Student: The target is the MGS-like domain of the carbamoyl phosphate synthase large chain from Macrococcus caseolyticus.

Target sequence: LQVKDHGTVLITVADKDKAEALGLAKRFHEVGYRIMATSGTAKLLKENDIPVVEVSKIGNEFNLLDVIRDGHVQIVINTMTKGKQIERDGFQIRRDSVDNGVPCLTSLDTARALLEVIESMTFNMNQM

Starting nanobody, numbered sequentially: EVQLVESGGGLVQAGGSLRLSCVASGIISDNIFMAWYRQPPGNERDWVATISTRLIKYADSVKGRFTVSRDNAKNTLYLQMNSLEPEDTATYYCWDFYSDIWGQGTLVTVSS

Tutor: All the structures and binding effects we discuss are computed, not measured.

Student: The first mutant carries I32Y, F33M, R54F and K57R. On the target, I32 grazes H72, F33 rests against I58, F62 and H72, and R54 and K57 form salt bridges with D70 and D66, respectively. How well does it bind?

Tutor: Probably less well than the starting design, which remains our reference. No reliable bound structure emerges, so the contacts cannot single out a cause.

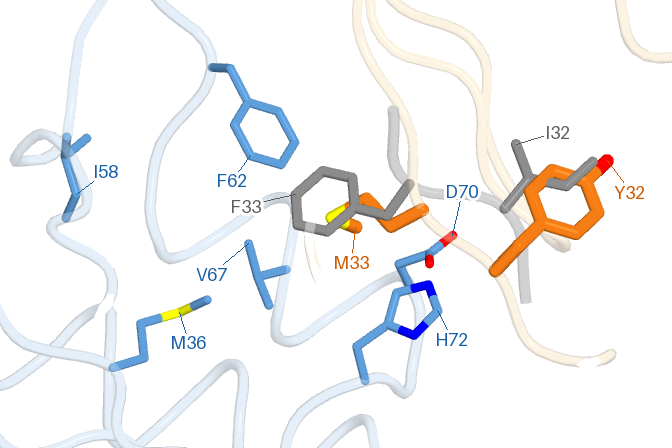
Binder mutations F33M and I32Y near target I58, F62 and H72, with old side chains gray, new ones orange and target residues blue. The close-ups each come from a single predicted structure, whose polar contacts are dashed; the text follows the consensus of the predictions, so the two can differ.

Student: What's the verdict on F33V with L55D? Binder F33 and L55 both touch target F62, and L55 also meets target D66.

Tutor: Unfavorable: predicted binding is weaker, with no dependable pose. Aspartate may be repelled by target D66, though the two mutations aren't separated here.

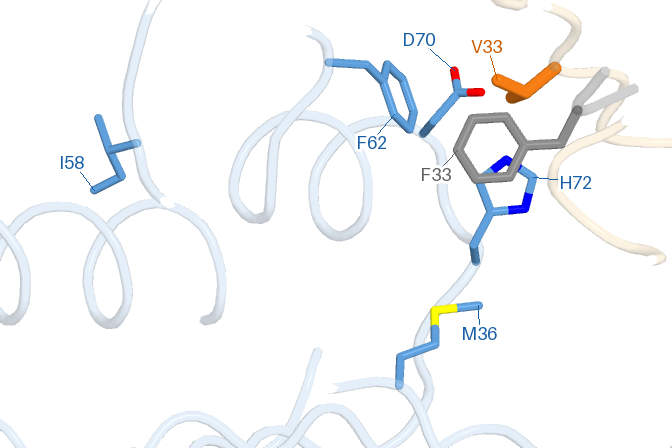
Binder F33V near target I58, F62 and H72.

Student: Binder T50 hydrogen-bonds to the backbone of target I58 and touches F62, while binder Y58 brushes target E61. Is binding diminished by T50I with Y58N?

Tutor: Yes, it is predicted to be, and the pose is uncertain. Isoleucine lacks threonine's hydroxyl, which may contribute.

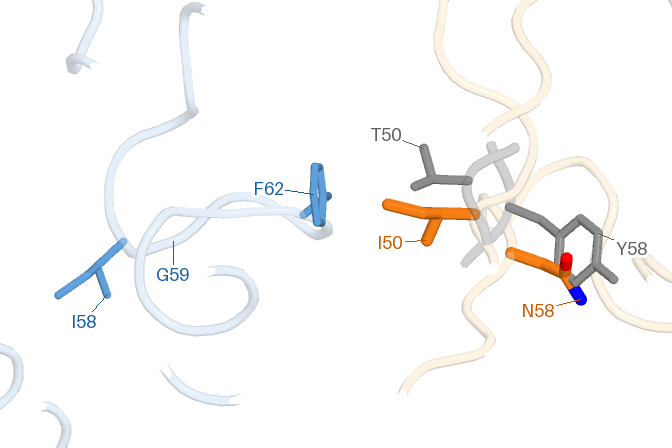
Binder T50I and Y58N near target I58, G59 and F62.

Student: Does F33V with R54L damage the interface? Binder F33 contacts target I58, F62 and H72, while binder R54 bonds to target D70 and the R69 backbone.

Tutor: No, it likely benefits binding greatly, and this becomes the reference. The pose shifts, and V33 touches only target F62. L54 gives up the salt bridge but still lies against D70 and keeps its backbone hydrogen bond there. Binder N31 gains target H72, and binder K57 bonds to the target's N60 backbone. Smaller side chains may allow better seating, though neither mutation earns the credit alone.

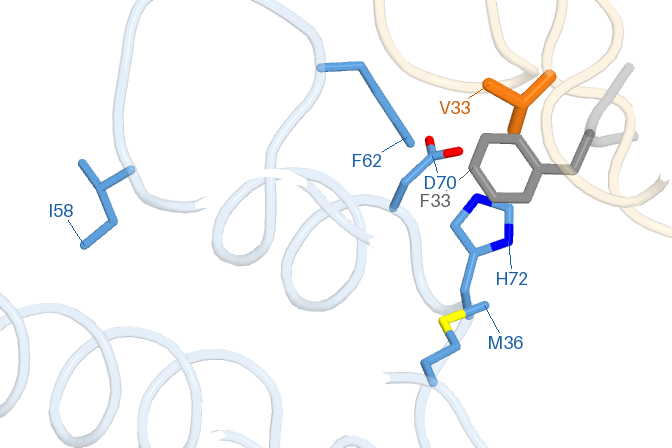
Binder F33V beside target M36, I58, F62 and H72.

Student: How does predicted affinity change with T50Y, L54K, L55E and F97A? On the target, T50 touches F62, L54 touches D70, L55 touches D66 and D70, and F97 lies against M36, V53, V55, F62 and V67.

Tutor: It falls sharply, with no trustworthy pose. Alanine probably leaves that hydrophobic patch uncovered, and glutamate would face the target's aspartates.

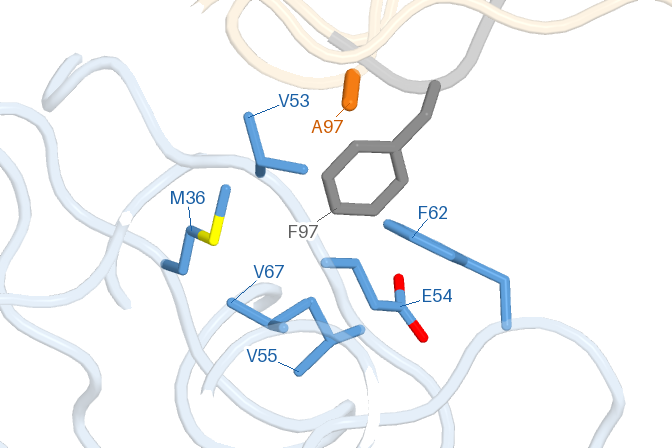
Binder F97A near target M36, V53, V55, F62 and V67.

Student: Binder S52 hydrogen-bonds to target D70. Binder Y98 lies against target R34, M36 and H72, hydrogen-bonding to the histidine. Does S52R with Y98F retain, exceed or fall short of the reference's binding?

Tutor: It falls far short in the prediction, without a settled pose. Arginine's charge suits D70, but it may be too large for serine's place. Phenylalanine's share is unclear.

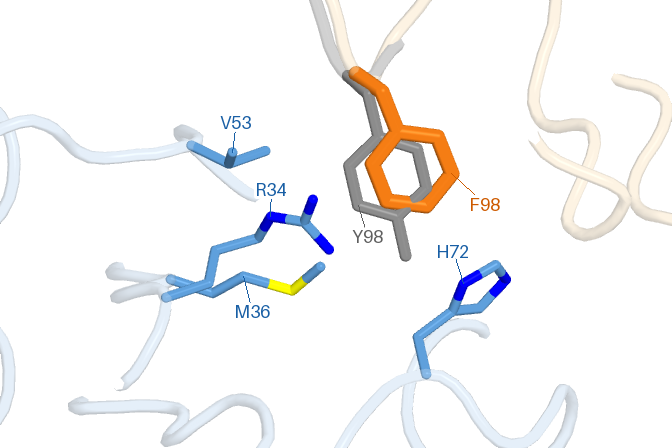
Binder Y98F laid onto the reference pose, near target R34, M36 and H72.

Student: How well does the nanobody bind after N31Y, S52H, L55I and Y98F? On the target, N31 and Y98 touch H72, while S52 and L55 meet D70.

Tutor: Probably far less well. With no convincing complex, crowding at binder positions 31 or 52 is only a guess.

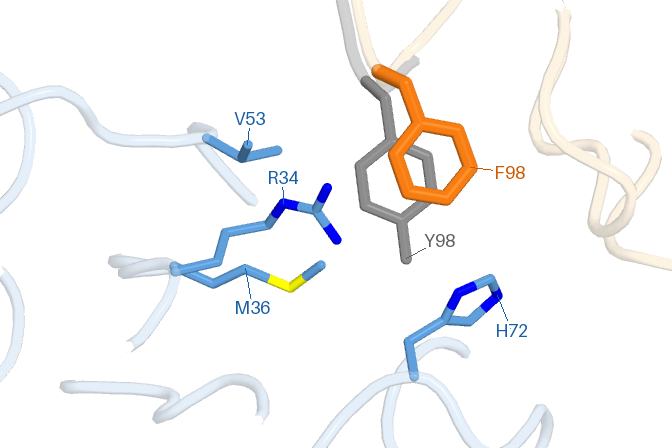
Binder Y98F placed on the reference pose, beside target R34, V53 and H72.

Student: What's the verdict on S52T with Y98S? The old residues hydrogen-bond to target D70 and H72, respectively.

Tutor: Unfavorable: much weaker predicted binding, and no reliable pose. Both keep a hydroxyl, but threonine adds a branch, and serine removes the ring covering target R34 and M36. Either could matter.

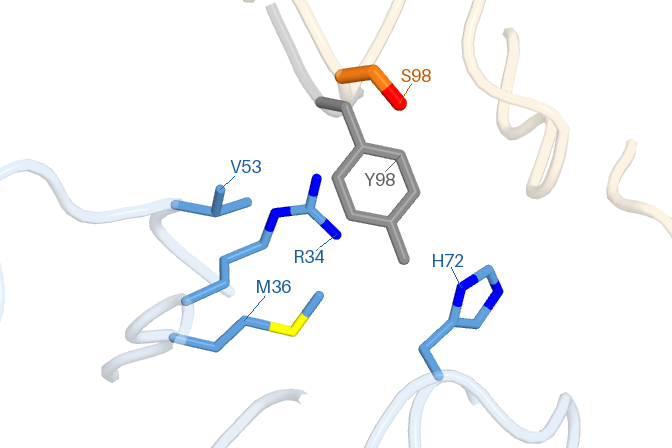
Binder Y98S laid onto the reference pose, near target R34, M36 and H72.

Student: Is binding diminished by V33S, L54D, L55F and Y98F? On the target, V33 touches F62, both leucines touch D70, and Y98 covers R34, M36 and H72.

Tutor: Yes, heavily, according to the prediction, which finds no clear pose. Aspartate beside target D70 is one plausible liability.

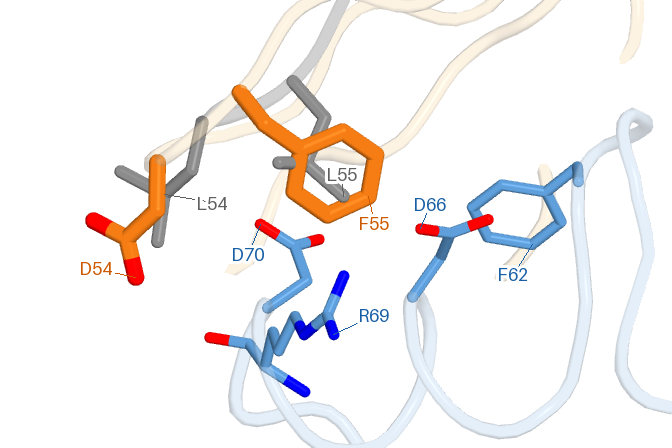
Binder L55F and L54D near target F62, D66, R69 and D70.

Student: Does T53N with L55I damage the interface? Binder T53 only skims target D70, and binder L55 rests on target D66 and D70.

Tutor: No, it likely benefits binding, and we carry both forward in the reference. N53 makes a backbone hydrogen bond to target D70. I55 keeps leucine's contacts and adds target F62, which binder S52 now touches too. Together they seem to fit this CDR2 loop more snugly against the target.

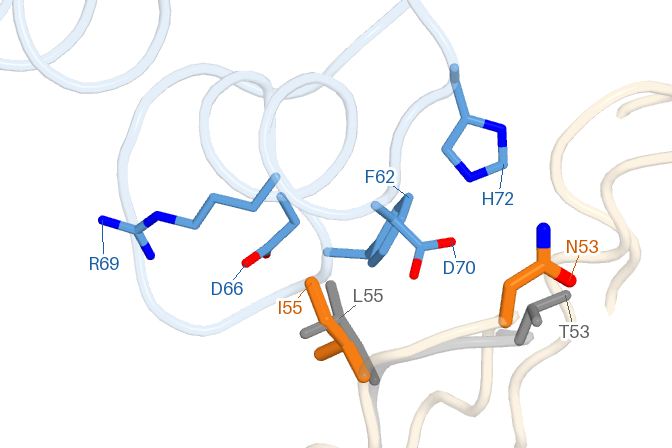
Binder L55I and T53N beside target F62, D66 and D70.

Student: How does predicted affinity respond to S52N, K57Y, F97Y and Y98I? Binder S52 bonds to target D70, binder K57 pairs with target D66, and the two rings cover the area around target M36 and V53.

Tutor: It drops steeply, leaving no credible pose. Losing a salt bridge, adding a hydroxyl to a hydrophobic patch and removing a ring could each contribute.

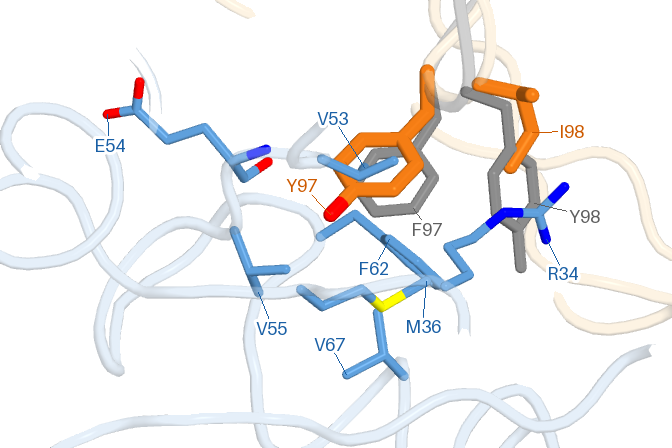
Binder F97Y and Y98I laid onto the reference pose, near target M36, V53 and V67.

Student: Binder I55 contacts target F62, D66 and D70, and binder Y98 contacts target R34, M36, V53 and H72. Does I55W with Y98L match, beat or trail the reference?

Tutor: It is predicted to trail badly, and its placement is unresolved. Tryptophan may be too bulky, and leucine may be a poor substitute for a flat ring.

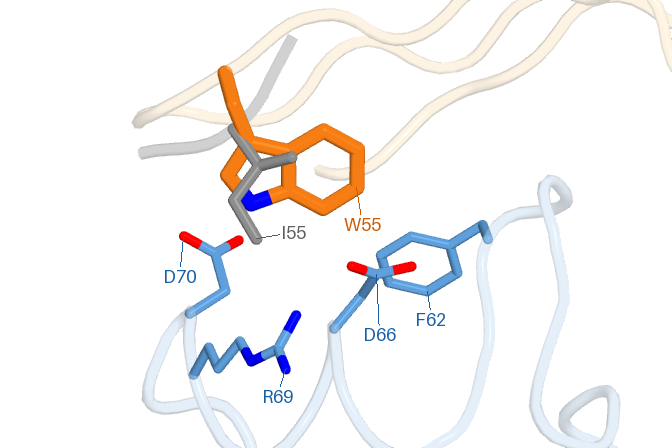
Binder I55W near target F62, D66 and D70.

Student: How well does it bind after S52V and I55L? Both old residues touch target F62, and S52 hydrogen-bonds to target D70.

Tutor: Probably far less well, with no dependable pose. Leucine served at binder position 55 in earlier references, so suspicion falls on valine, whose side chain cannot hydrogen-bond to D70.

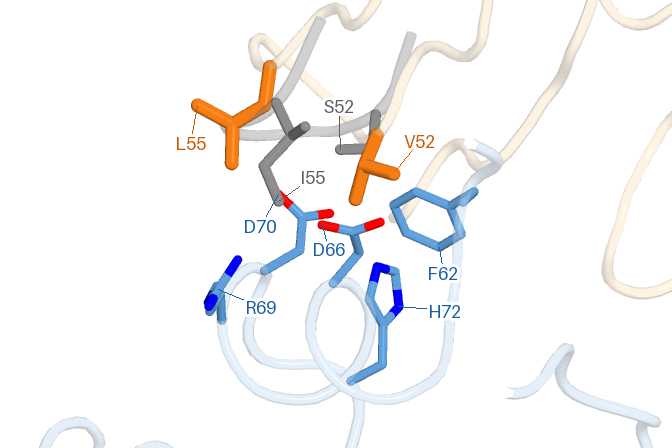
Binder I55L and S52V laid onto the reference pose, near target F62, D66 and D70.

Student: What's the verdict on N31Y with S52T? Binder N31 rests on target H72, and binder S52 meets target F62 and D70.

Tutor: Unfavorable: predicted binding is much weaker. T52 keeps serine's contacts, and Y31 keeps H72 while bonding to the target's G71 backbone. Yet binder N53 and L54 lose their backbone hydrogen bonds to D70, and I55 loses contact with it. Added bulk may push the loop away, outweighing the new bond.

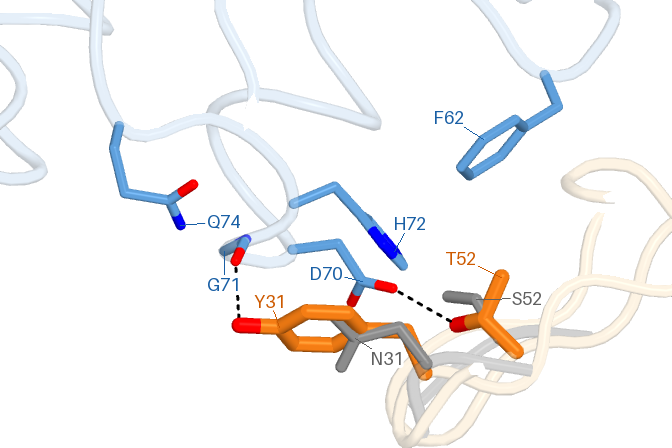
Binder S52T and N31Y beside target F62, D70, G71 and H72.

Student: Is binding diminished by I28T, I32Y, Y98F and D100N? Of these binder residues, only Y98 has steady contacts, covering target R34, M36, V53 and H72 and hydrogen-bonding to H72.

Tutor: No, it is predicted to be enhanced, making this the reference. F98 keeps the packing without the hydrogen bond, suggesting the ring matters more than the hydroxyl. Y32 just grazes target D70 and H72, while T28 and N100 make no steady contact. Binder N31 loses its packing on H72, and I55 its packing on D70. These contacts don't explain the gain.

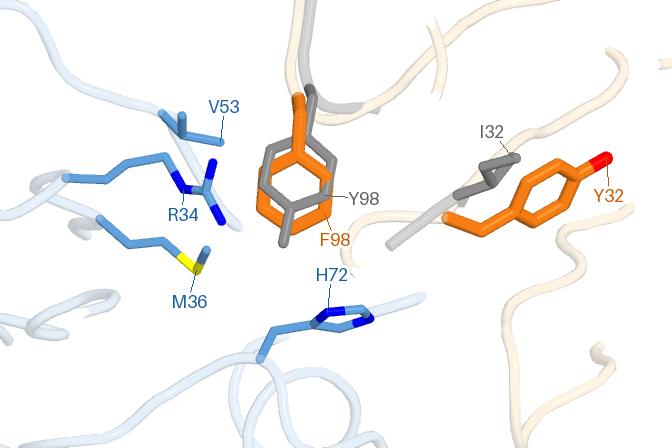
Binder Y98F and I32Y, with target R34, M36, V53 and H72.

Student: Does N31Y with V33Y damage the interface? Binder N31 now hydrogen-bonds to target R34, and binder V33 touches target F62 and H72.

Tutor: Yes, binding likely suffers severely, and no reliable pose appears. Two large rings may crowd this CDR1 loop against the target.

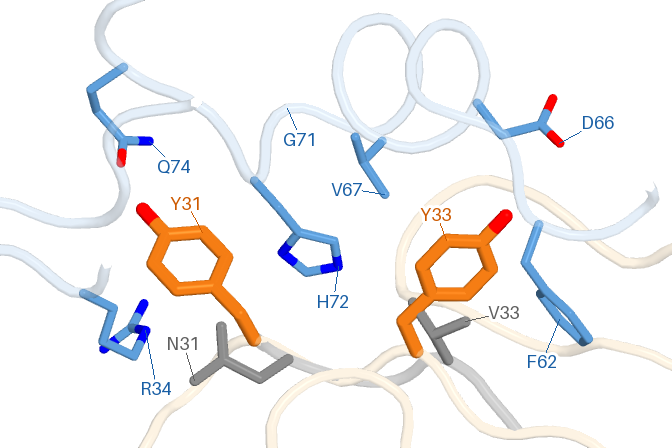
Binder V33Y and N31Y near target R34, F62 and H72.

Student: What happens to predicted affinity with D30N and N53R? Binder D30 brushes target H72, and binder N53 bonds to target D70 through its backbone.

Tutor: It holds about steady, so the reference stays. N30 has no steady contact, and R53 only skims D70, forming no salt bridge. Binder S52 slips off target F62, and binder K57 packs less on D66. The mutated side chains probably contribute little.

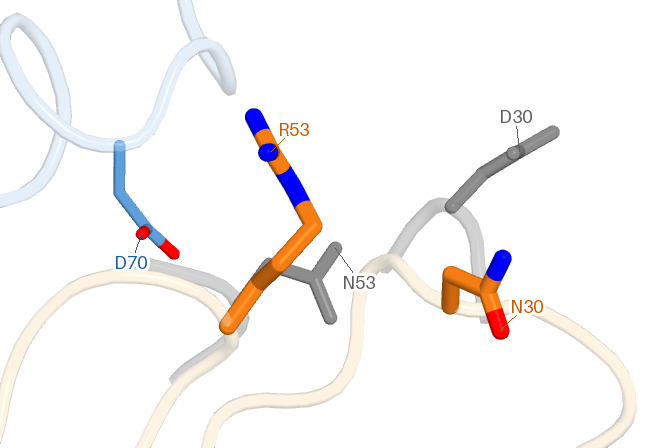
Binder N53R and D30N, with target D70.

Student: Binder I55 touches target F62 and D66, and binder F98 covers target R34, M36, V53 and H72. Does I55G with F98Y retain, exceed or fall short of the reference's binding?

Tutor: It is predicted to fall far short. Y98 regains the hydrogen bond to H72, but G55 makes no steady contact. Despite some new packing elsewhere, binder S52 loses its bond to target D70. Since earlier references carried tyrosine, glycine is the likelier cause, perhaps leaving a gap and loosening the loop.

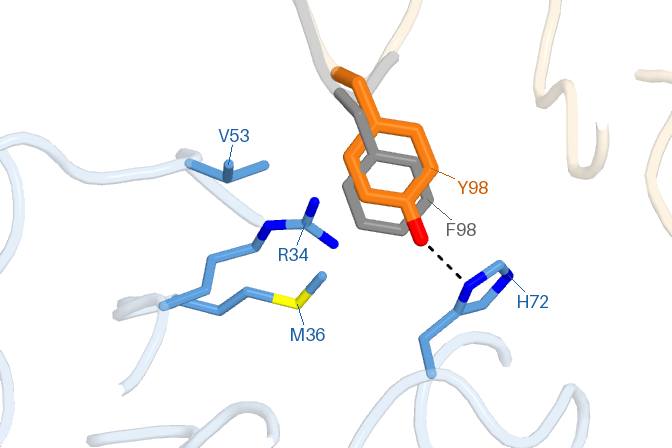
Binder F98Y beside target R34, M36, V53 and H72.

Student: How well does it bind after S52T and F98S? Binder S52 meets target F62 and D70, and binder F98 covers the patch around target M36.

Tutor: Probably far less well, with no convincing pose. As before, the added branch and the missing ring are both plausible causes.

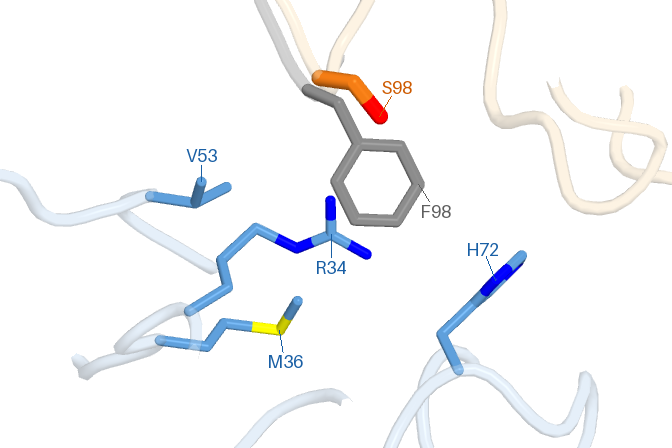
Binder F98S laid onto the reference pose, near target R34, M36, V53 and H72.

Student: Which design comes out best overall?

Tutor: The one carrying I28T, I32Y, F33V, T53N, R54L, L55I, Y98F and D100N. It is predicted to bind far better than the start, with a confidently modelled interface.

Its sequence: EVQLVESGGGLVQAGGSLRLSCVASGITSDNYVMAWYRQPPGNERDWVATISNLIIKYADSVKGRFTVSRDNAKNTLYLQMNSLEPEDTATYYCWDFFSNIWGQGTLVTVSS

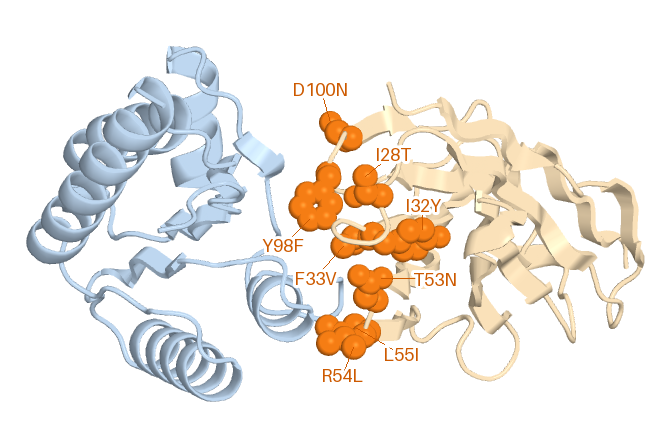
The whole final complex, with the target pale blue, the binder pale orange and side chains that differ from the start as orange spheres.

Student: So what does this target want from a binder?

Tutor: The predictions favor rings in CDR3: binder F97 on target M36, V53, V55 and V67, and phenylalanine or tyrosine at binder position 98 across target R34, M36, V53 and H72.

Around target F62, they favor compact binder residues: V33, T50 and a medium-sized aliphatic side chain such as I55. At the target's acidic helix, they favor binder K57 pairing with D66, a small S52 hydrogen-bonding to D70, and the backbones of N53 and L54 bonding to D70 too. A salt bridge to D70 appears unnecessary.

They disfavor replacing binder S52, tyrosine at binder position 31, acids at 54 or 55, glycine or large rings at 55, and losing either CDR3 ring. Every mutant combines several mutations, so these preferences for individual positions remain inferences.